Nanobody designs against the ATP synthase epsilon chain of Aliarcobacter butzleri

The starting design is a 114-residue nanobody (VHH) that sits against the strands and neighbouring loops of the Aliarcobacter butzleri ATP synthase epsilon chain. All structures and binding outcomes here come from computation, and none has been measured.

Target sequence: MDTIKLSIVTPNGEIFNDDVKTVTLPGKEGEFGVLPGHSSLVSSLTVGVIVIEKVDSTEAVAINWGHVKVDEKSVDVLADGAIALTAGKDSEIAKNIEAAKELVNSVKDSNISVAAVEAKINSFA

Starting design: QVQLVESGGGLVQAGGSLRLSCAASGSTANIFARGWYRQAPGKQRELVAAILSRGSTEYADSVKGRFTLSRDNAKNTVYLQMNSLKPEDTAVYYCNVFGNGLYWGQGTQVTVSS

The two are predicted to dock like this:
């Protein structure tokens, strides 16, 4: 089973660090997916939701903007702000959904509909 | 393994300009992004500007059109030219390097008087 190492960090700390099957990233020119063995790239990320597929679970992280480096064995994301949407406890998830909506609503320089991003965030509630 | 030295901060009047510098040394071979973050009193550190290894730049909305990030690869240095400064730009400015880890400088104070 092939996996790729995903790291998501902000200036305030690490948000995610684990081996994953795939990750879908909100690129400036559209969402794109990364599988193990993906060709190398460096790209900008816009407001959106990083969708993470692990062996037995799906996780998600909302971001306002950032950058990503993709190599065959790793995906490294640096975001200005990031909120992990999926946690084990319902009380943490509800709080994080509200924080993620606030983060997304602060973004003014995007082609992306804030309403569409909020709907995607709510789907993880 | 990466050492970062910021310089160029100081006190300036609103409408003025400053140029920050960040020299990198050590194990710099795998750097994919370099940038500047800032932290105002009582606030979290926020991303101001970044330059990717391929040369493209990204800016926070609050600084677009006023700040320009550039680099000199021969000197392993990035620069942040800050024009039309506002009191809201007052913060400690940290340079960073993202590659085989996330590395920070010690910060340089920028104070913009009203």
């Amino acid at each position: 089973m092939d996996t790729i190492k995903l790291s998501i960090v902000t200036p305030n700390g690490e948000i995610f660090n684990d081996d994953v099957k795939t990750v879908t990233l909100p690129g400036k020119e559209g969402e794109f997916g990364v599988l193990p063995g993906h060709s190398s790239l460096v790209s900008s990320l816009t407001v959106g939701v990083i969708v993470i597929e692990k062996v037995d679970s799906t996780e998600a992280v909302a971001i306002n903007w950032g950058h990503v480096k993709v190599d065959e064995k790793s995906v490294d994301v640096l975001a200005d702000g990031a909120i992990a949407l999926t946690a084990g406890k319902d009380s943490e998830i509800a709080k994080n959904i509200e924080a993620a909506k606030e983060l997304v609503n602060s973004v003014k320089d995007s082609n992306i509909s804030v309403a569409a991003v909020e709907a995607k965030i709510n789907s993880f509630a | 393994q990466v050492q970062l030295v910021e310089s160029g901060g100081g006190l300036v009047q609103a409408g003025g300009s400053l140029r920050l510098s960040c020299a990198a040394s050590g194990s710099t071979a795998n750097i994919f992004a370099r940038g500047w973050y800032r932290q105002a009193p009582g606030k979290q550190r926020e991303l101001v500007a970044a330059i990717l290894s391929r040369g493209s730049t990204e800016y926070a909305d609050s600084v677009k059109g006023r700040f320009t990030l550039s680099r000199d690869n021969a000197k392993n240095t990035v620069y942040l030219q800050m024009n039309s400064l506002k009191p809201e730009d007052t913060a400690v400015y940290y340079c960073n390097v993202f590659g085989n880890g996330l590395y920070w400088g010690q910060g340089t104070q920028v104070t913009v008087s009203s």

Residues are numbered sequentially along each chain, not by an antibody scheme. The binder's CDRs cover the target's strands. Phe32 in CDR1 lies on target Val42, Val68 and Lys69. In CDR2, Ala50 meets target His67, Leu52 rests on Val42, Ser43 and His67, and Glu58 pairs with Lys28. In CDR3, Phe98 covers target Val9, Asp76, Val77 and Leu78, and Leu102 also touches Leu78.

The framework takes part too. Binder Tyr37, Arg45 and Trp104 surround target Pro11, Gln44 meets Asn12, Leu47 lies against Trp65 and Asp80, and Asp61 and Lys64 reach Asp109. Each design below adds one mutation to the baseline, meaning the best design up to that point.

Design 1. The predicted effect of Y59I on affinity is detrimental. Binder Tyr59, in CDR2, only grazes target Trp65, yet with isoleucine there the complex has no reliable pose. So small a contact hardly explains the loss, and the tyrosine may matter more to the binder's own structure. The starting design remains the baseline.

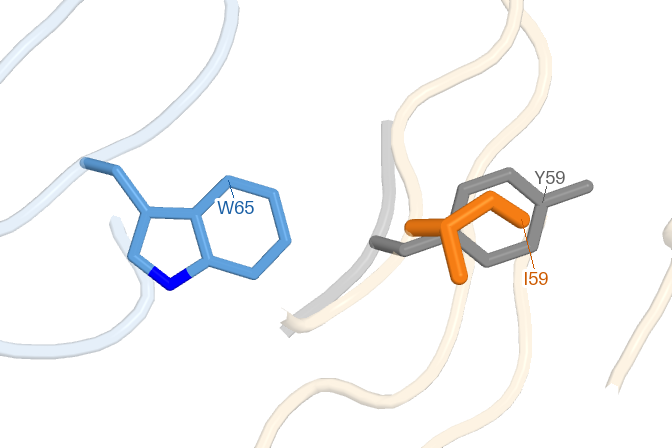
Y59I beside target Trp65, with the old side chain in gray, the new one in orange and target residues in blue. Throughout, dashed lines are the polar contacts of just the one model drawn; the text follows the consensus of the predictions, so the two can differ.

Design 2. S53E is expected to make the nanobody bind no differently. Ser53 in CDR2 brushes target Val42, and the longer glutamate lies against it more fully. Valine offers a carboxylate no polar partner, which may be why the extra contact brings no clear gain. The mutation is not kept.

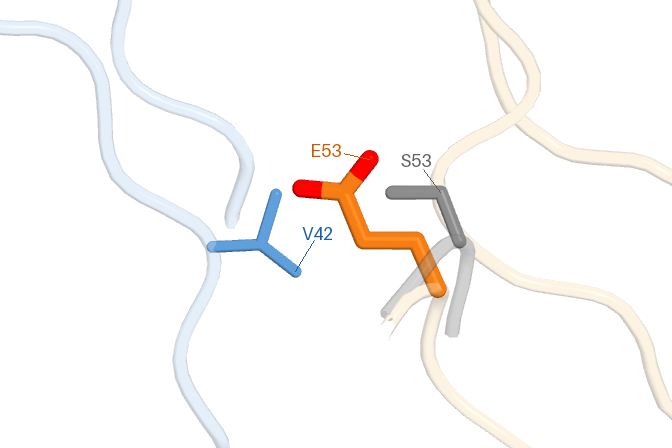
S53E next to target Val42.

Design 3. The Y59W variant's modelled engagement with the target fades. Tryptophan replaces the tyrosine that skims target Trp65, and no dependable arrangement of the complex emerges. Since both an aliphatic residue and a larger aromatic one fall short, the position seems to need something particular to tyrosine that the target contacts do not reveal. Tyr59 stays.

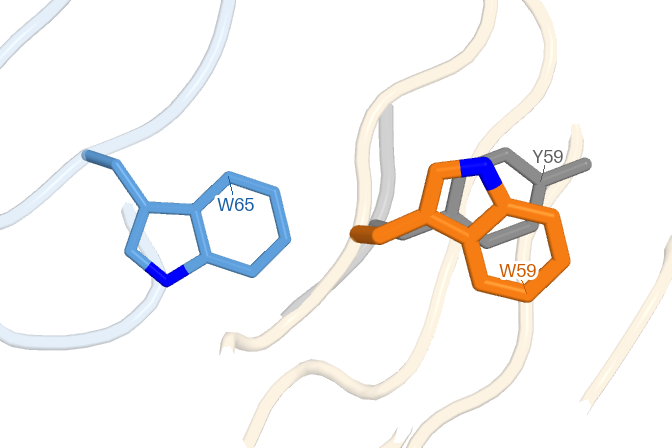
Y59W with target Trp65.

Design 4. With F98A, predicted affinity is compromised. Binder Phe98 spreads across target Val9, Asp76, Val77 and Leu78, a largely hydrophobic stretch of strand. Alanine leaves only a methyl group, and the binder can no longer be placed with confidence. Losing the ring probably uncovers this patch, and the baseline is unchanged.

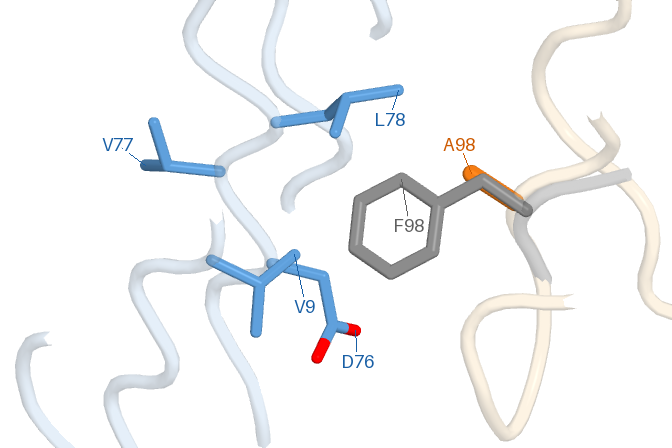
F98A over target Val9, Asp76, Val77 and Leu78.

Design 5. According to the prediction, the E58D variant binds better than the baseline. Binder Glu58 forms a salt bridge with target Lys28, hydrogen-bonds to Ser44 and lies against Ser44, Trp65 and His67. Aspartate, one methylene shorter, keeps the salt bridge, the hydrogen bond and the contacts with Trp65 and His67, giving up only the packing on Ser44. Binder Ala60 also comes to rest on Trp65, which suggests that the shorter acid lets this segment settle closer. E58D enters the baseline.

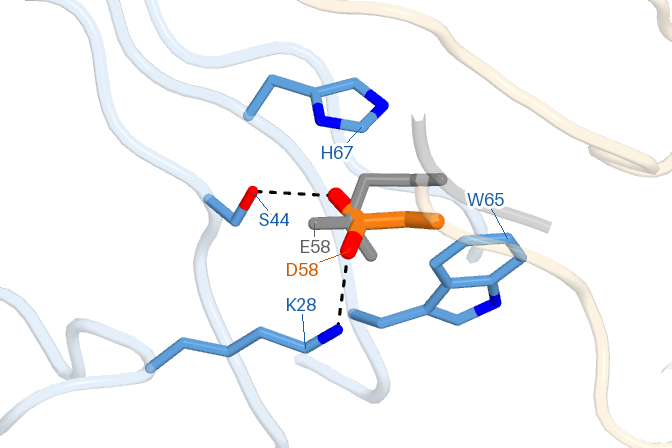
E58D among target Lys28, Ser44, Trp65 and His67.

Design 6. F32I has a strongly detrimental effect on computed affinity. In the current baseline, binder Phe32 lies on target Val42 and Lys69, and with isoleucine the model finds no convincing pose. A flat ring can cover both a valine and the hydrocarbon stem of a lysine, which a compact, beta-branched side chain may be unable to do. The mutation is dropped.

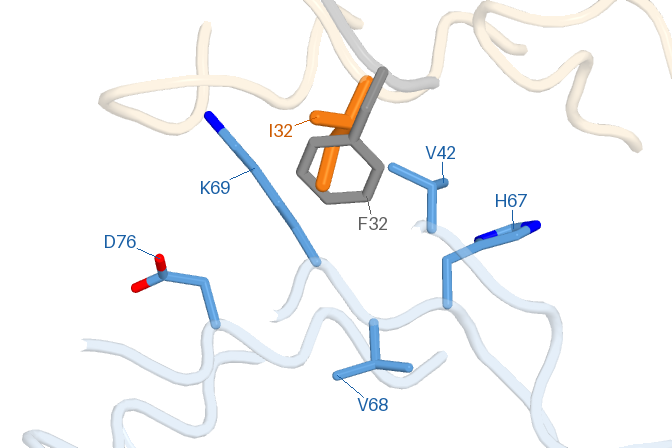
F32I facing target Val42, His67, Val68, Lys69 and Asp76.

Design 7. D58G is predicted to make the nanobody bind far worse. Glycine removes the side chain that pairs with target Lys28, hydrogen-bonds to Ser44 and touches Trp65 and His67, and the binder's placement becomes uncertain. The acid looks like an anchor, although added backbone flexibility could share the blame. Asp58 is retained.

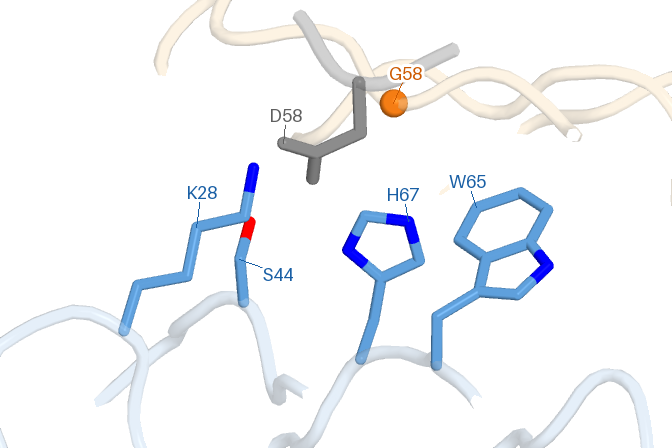
D58G with target Lys28, Ser44, Trp65 and His67.

Design 8. The F98L variant's engagement with the target is expected to weaken. Binder Phe98 at this stage contacts target Asp76, Val77 and Leu78, while the leucine variant yields no trustworthy pose. Leucine keeps the hydrophobic character and much of the bulk, so, taken with the alanine result, this suggests that the patch prefers an aromatic ring. The baseline stands.

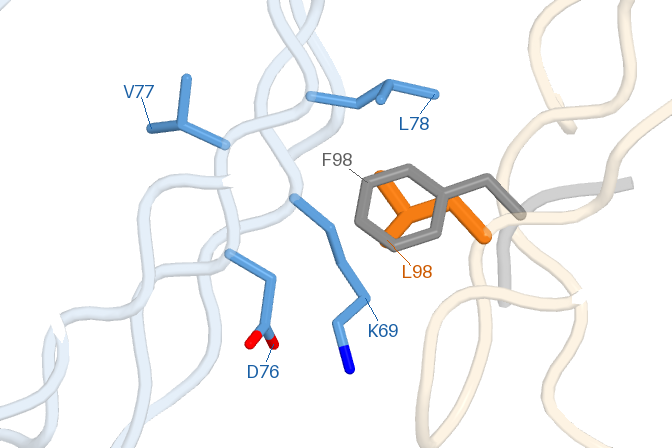
F98L near target Lys69, Asp76, Val77 and Leu78.

Design 9. Predicted affinity is essentially unaltered by S53D. Aspartate, like the serine it replaces, makes only glancing contact with target Val42. With both acids tolerated and neither helping, binder position 53 appears to sit at the rim of the interface, where a negative charge matters little. Ser53 is left in place.

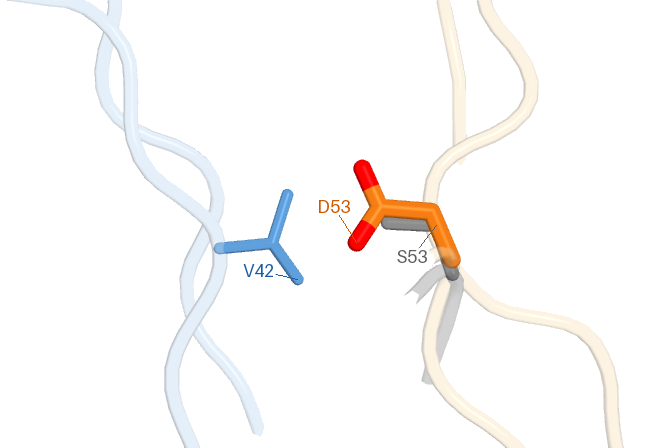
S53D alongside target Val42.

Design 10. In the prediction, the F32L variant binds worse than the baseline. Leucine touches the same target residues as phenylalanine, Val42 and Lys69, while elsewhere binder Asp61 loses a hydrogen bond that the baseline makes to the backbone of target Lys108. The penalty is milder than with isoleucine, perhaps because leucine is closer to phenylalanine in shape, but it probably still covers less surface than the ring. It is not adopted.

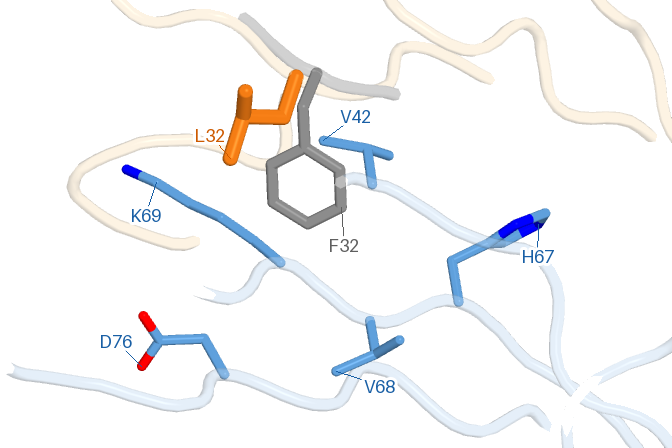
F32L opposite target Val42, His67, Val68, Lys69 and Asp76.

Design 11. The computed effect of F32W on affinity is beneficial. Tryptophan holds on to target Val42 and Lys69 and extends to His67 and Val68. Binder Ala50 loses contact with target His67, and binder Phe98 with target Val77, but the exchange is favorable overall. The order at position 32, tryptophan above phenylalanine above the aliphatic residues, suggests that this surface rewards a broad, flat side chain. F32W joins E58D in the baseline.

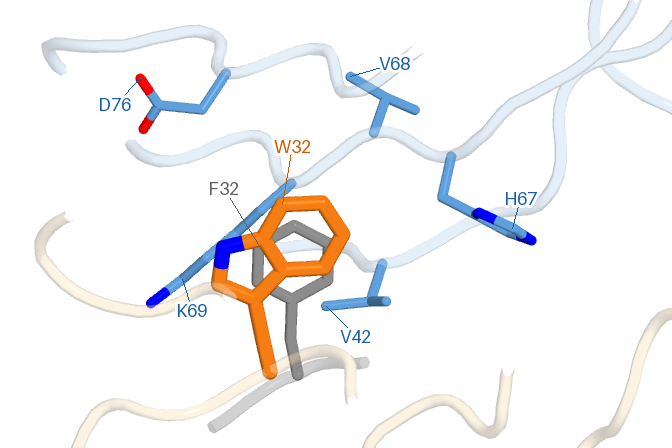
F32W against target Val42, His67, Val68, Lys69 and Asp76.

Design 12. D58Q makes the nanobody bind far worse in the model. Binder Asp58 now has a salt bridge to target Lys28 and hydrogen bonds to Ser44 and His67. Glutamine keeps the His67 bond, adds one to the backbone of Gly66 and lies against Ser44 and Trp65, but loses the salt bridge and the Ser44 bond. Glutamate is about the same size and was accommodated in the starting design, so the missing charge is the likeliest cause. The baseline keeps its aspartate.

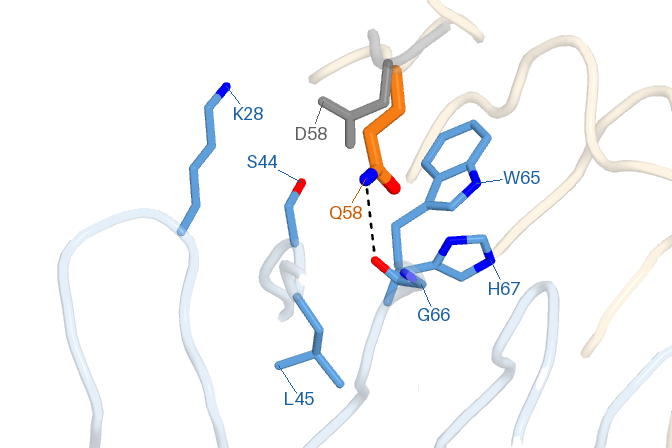
D58Q amid target Lys28, Ser44, Leu45, Trp65, Gly66 and His67.

Design 13. The L102D variant's predicted engagement with the target falls sharply. Leu102 in CDR3 rests on target Leu78, and with aspartate there is no credible docked arrangement. The mutation removes a hydrophobic contact and puts a charge beside a nonpolar surface, where shedding its water is probably costly. Leu102 is kept.

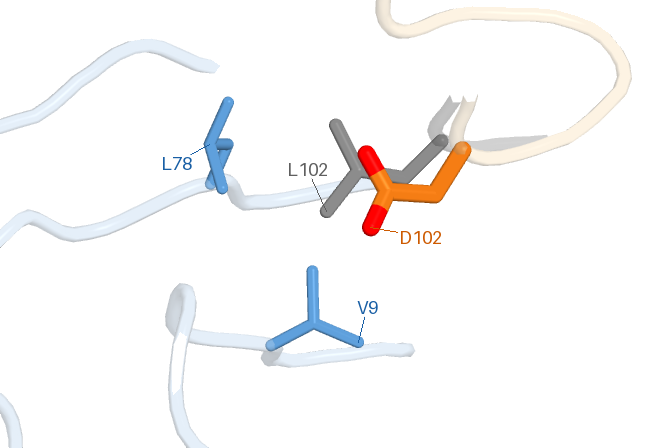
L102D near target Val9 and Leu78, with the variant laid onto the earlier design's pose.

Design 14. With L52P, modelled affinity is severely compromised. Leu52 in CDR2 lies across target Val42, Ser43 and His67, and the proline variant fails to settle into a clear pose. Proline has less reach, lacks a backbone NH and restricts the main chain, so lost packing and a distorted loop are both plausible causes. The mutation is discarded.

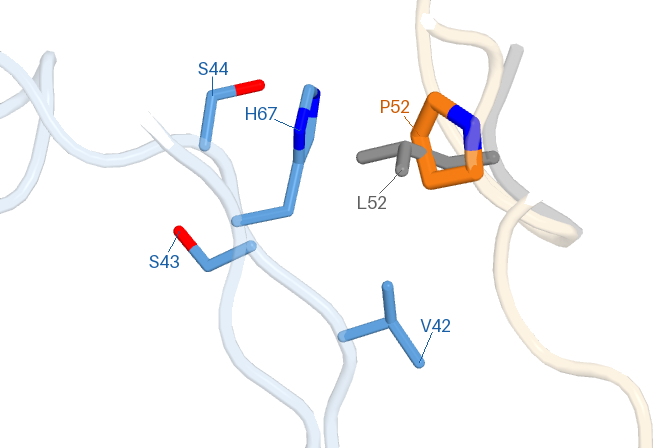
L52P by target Val42, Ser43, Ser44 and His67.

Design 15. According to the prediction, the F98Y variant binds better than the baseline. Since the arrival of Trp32, binder Phe98 has contacted target Val9 and Leu78. Tyrosine preserves both and also reaches Asp76. No hydrogen bond is seen, but the hydroxyl may suit the polar edge of the patch while the ring supplies the cover that alanine and leucine apparently could not. F98Y is carried forward with F32W/E58D.

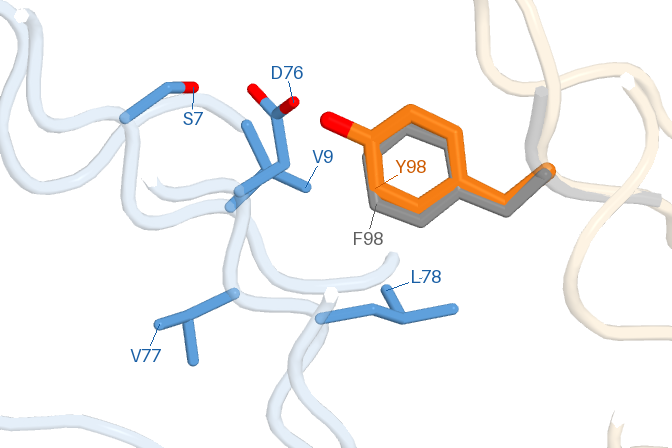
F98Y with target Ser7, Val9, Asp76, Val77 and Leu78.

Design 16. A33L has a beneficial effect on predicted affinity. Ala33 in CDR1 makes no consistent contact with the target, whereas leucine reaches His67 and Leu78. It seems to fill a gap between the surface under binder Trp32 and the one under Tyr98 and Leu102, joining them with nonpolar contact. The baseline becomes F32W/A33L/E58D/F98Y.

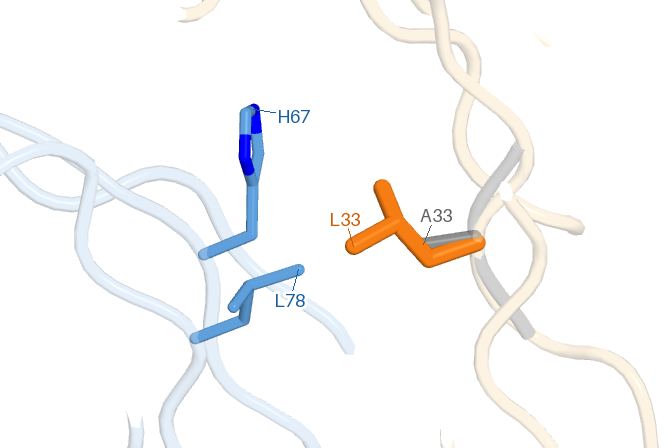
A33L beside target His67 and Leu78.

Design 17. N100V is expected to make the nanobody bind far worse. Asn100 in CDR3 has no lasting contact with the target, yet valine leaves the complex without a well-defined pose, so the contacts offer no explanation. Asparagine, here flanked by glycines, can adopt turn conformations that valine disfavors, and the loop carrying Tyr98 and Leu102 may depend on that. Asn100 stays.

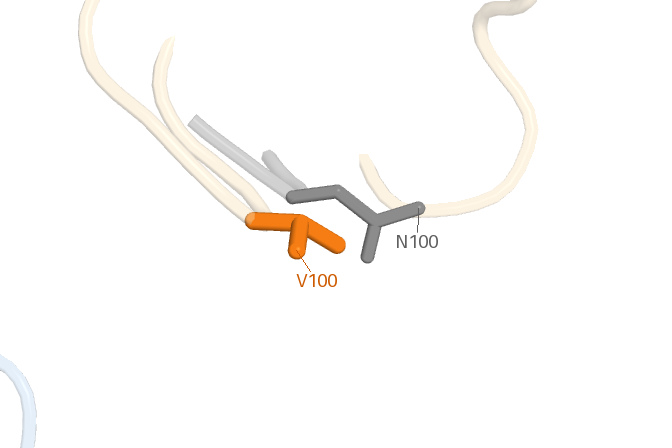
N100V laid onto the earlier design's pose, with no target residue close enough to be drawn.

Design 18. The G99Q variant's computed engagement with the target drops steeply. Binder Gly99 likewise makes no regular contact with the target, and the glutamine variant cannot be positioned reliably. The cause again appears indirect: CDR3 may need a backbone bend open mainly to glycine, or may have no room for a side chain here. The baseline does not change.

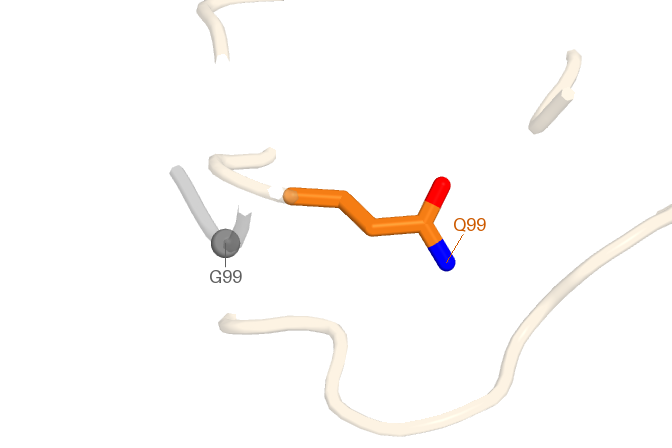
G99Q laid onto the earlier design's pose, where no target residue lies near enough to be shown.

Design 19. S56Q leaves predicted affinity about where it was. Ser56 in CDR2 does not consistently touch the target, and glutamine extends far enough to hydrogen-bond to Ser44. That target residue already bonds to binder Asp58 in the baseline, and a further bond from a flexible side chain may do little more than replace one to water. The mutation is not taken up.

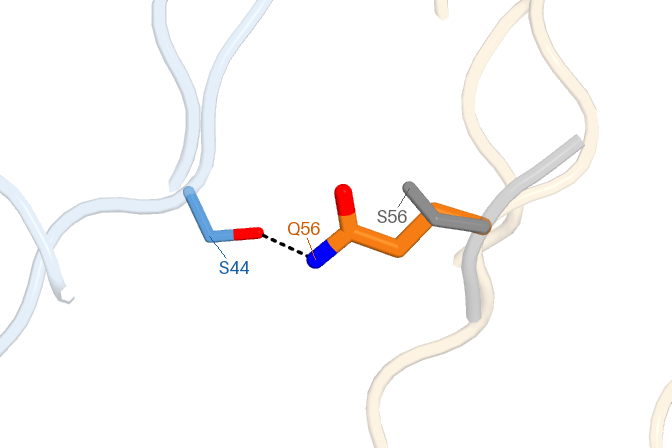
S56Q next to target Ser44.

The best design overall is design 16, which carries F32W/A33L/E58D/F98Y. It is predicted to bind far better than the starting design, and its interface is modelled with confidence.

Final design: QVQLVESGGGLVQAGGSLRLSCAASGSTANIWLRGWYRQAPGKQRELVAAILSRGSTDYADSVKGRFTLSRDNAKNTVYLQMNSLKPEDTAVYYCNVYGNGLYWGQGTQVTVSS

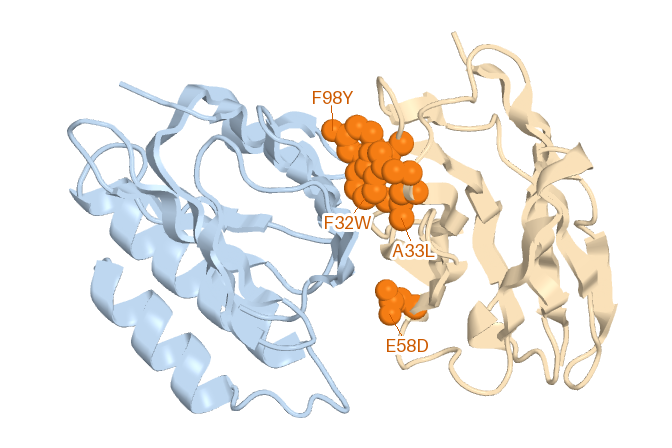
The whole final complex, with the target in pale blue, the binder in pale orange and the side chains that differ from the start as orange spheres.

The predictions favor a binder that covers the target's strands with aromatic and aliphatic side chains. Target Val42, His67, Val68 and Lys69 are best served by a broad ring at binder position 32, with tryptophan ahead of phenylalanine. Target Val9 and Leu78 favor an aromatic at 98, with tyrosine the best tried. Leucines at 33, 52 and 102 complete the cover of Val42, His67 and Leu78. Beside this surface, target Lys28, Ser44 and His67 favor an acid at 58, preferably the short aspartate. Framework contacts with target Pro11, Asn12, Trp65 and Asp80 are present in both the starting and final designs, though their contribution is untested.

The predictions disfavor smaller, nonaromatic residues at binder positions 32 and 98, loss of the charge at 58, an acid at 102 and proline at 52. They also favor keeping Tyr59, Gly99 and Asn100, which have little or no target contact but may hold the binder in shape. The polar substitutions tried at 53 and 56 bring no predicted gain, even where they add a contact.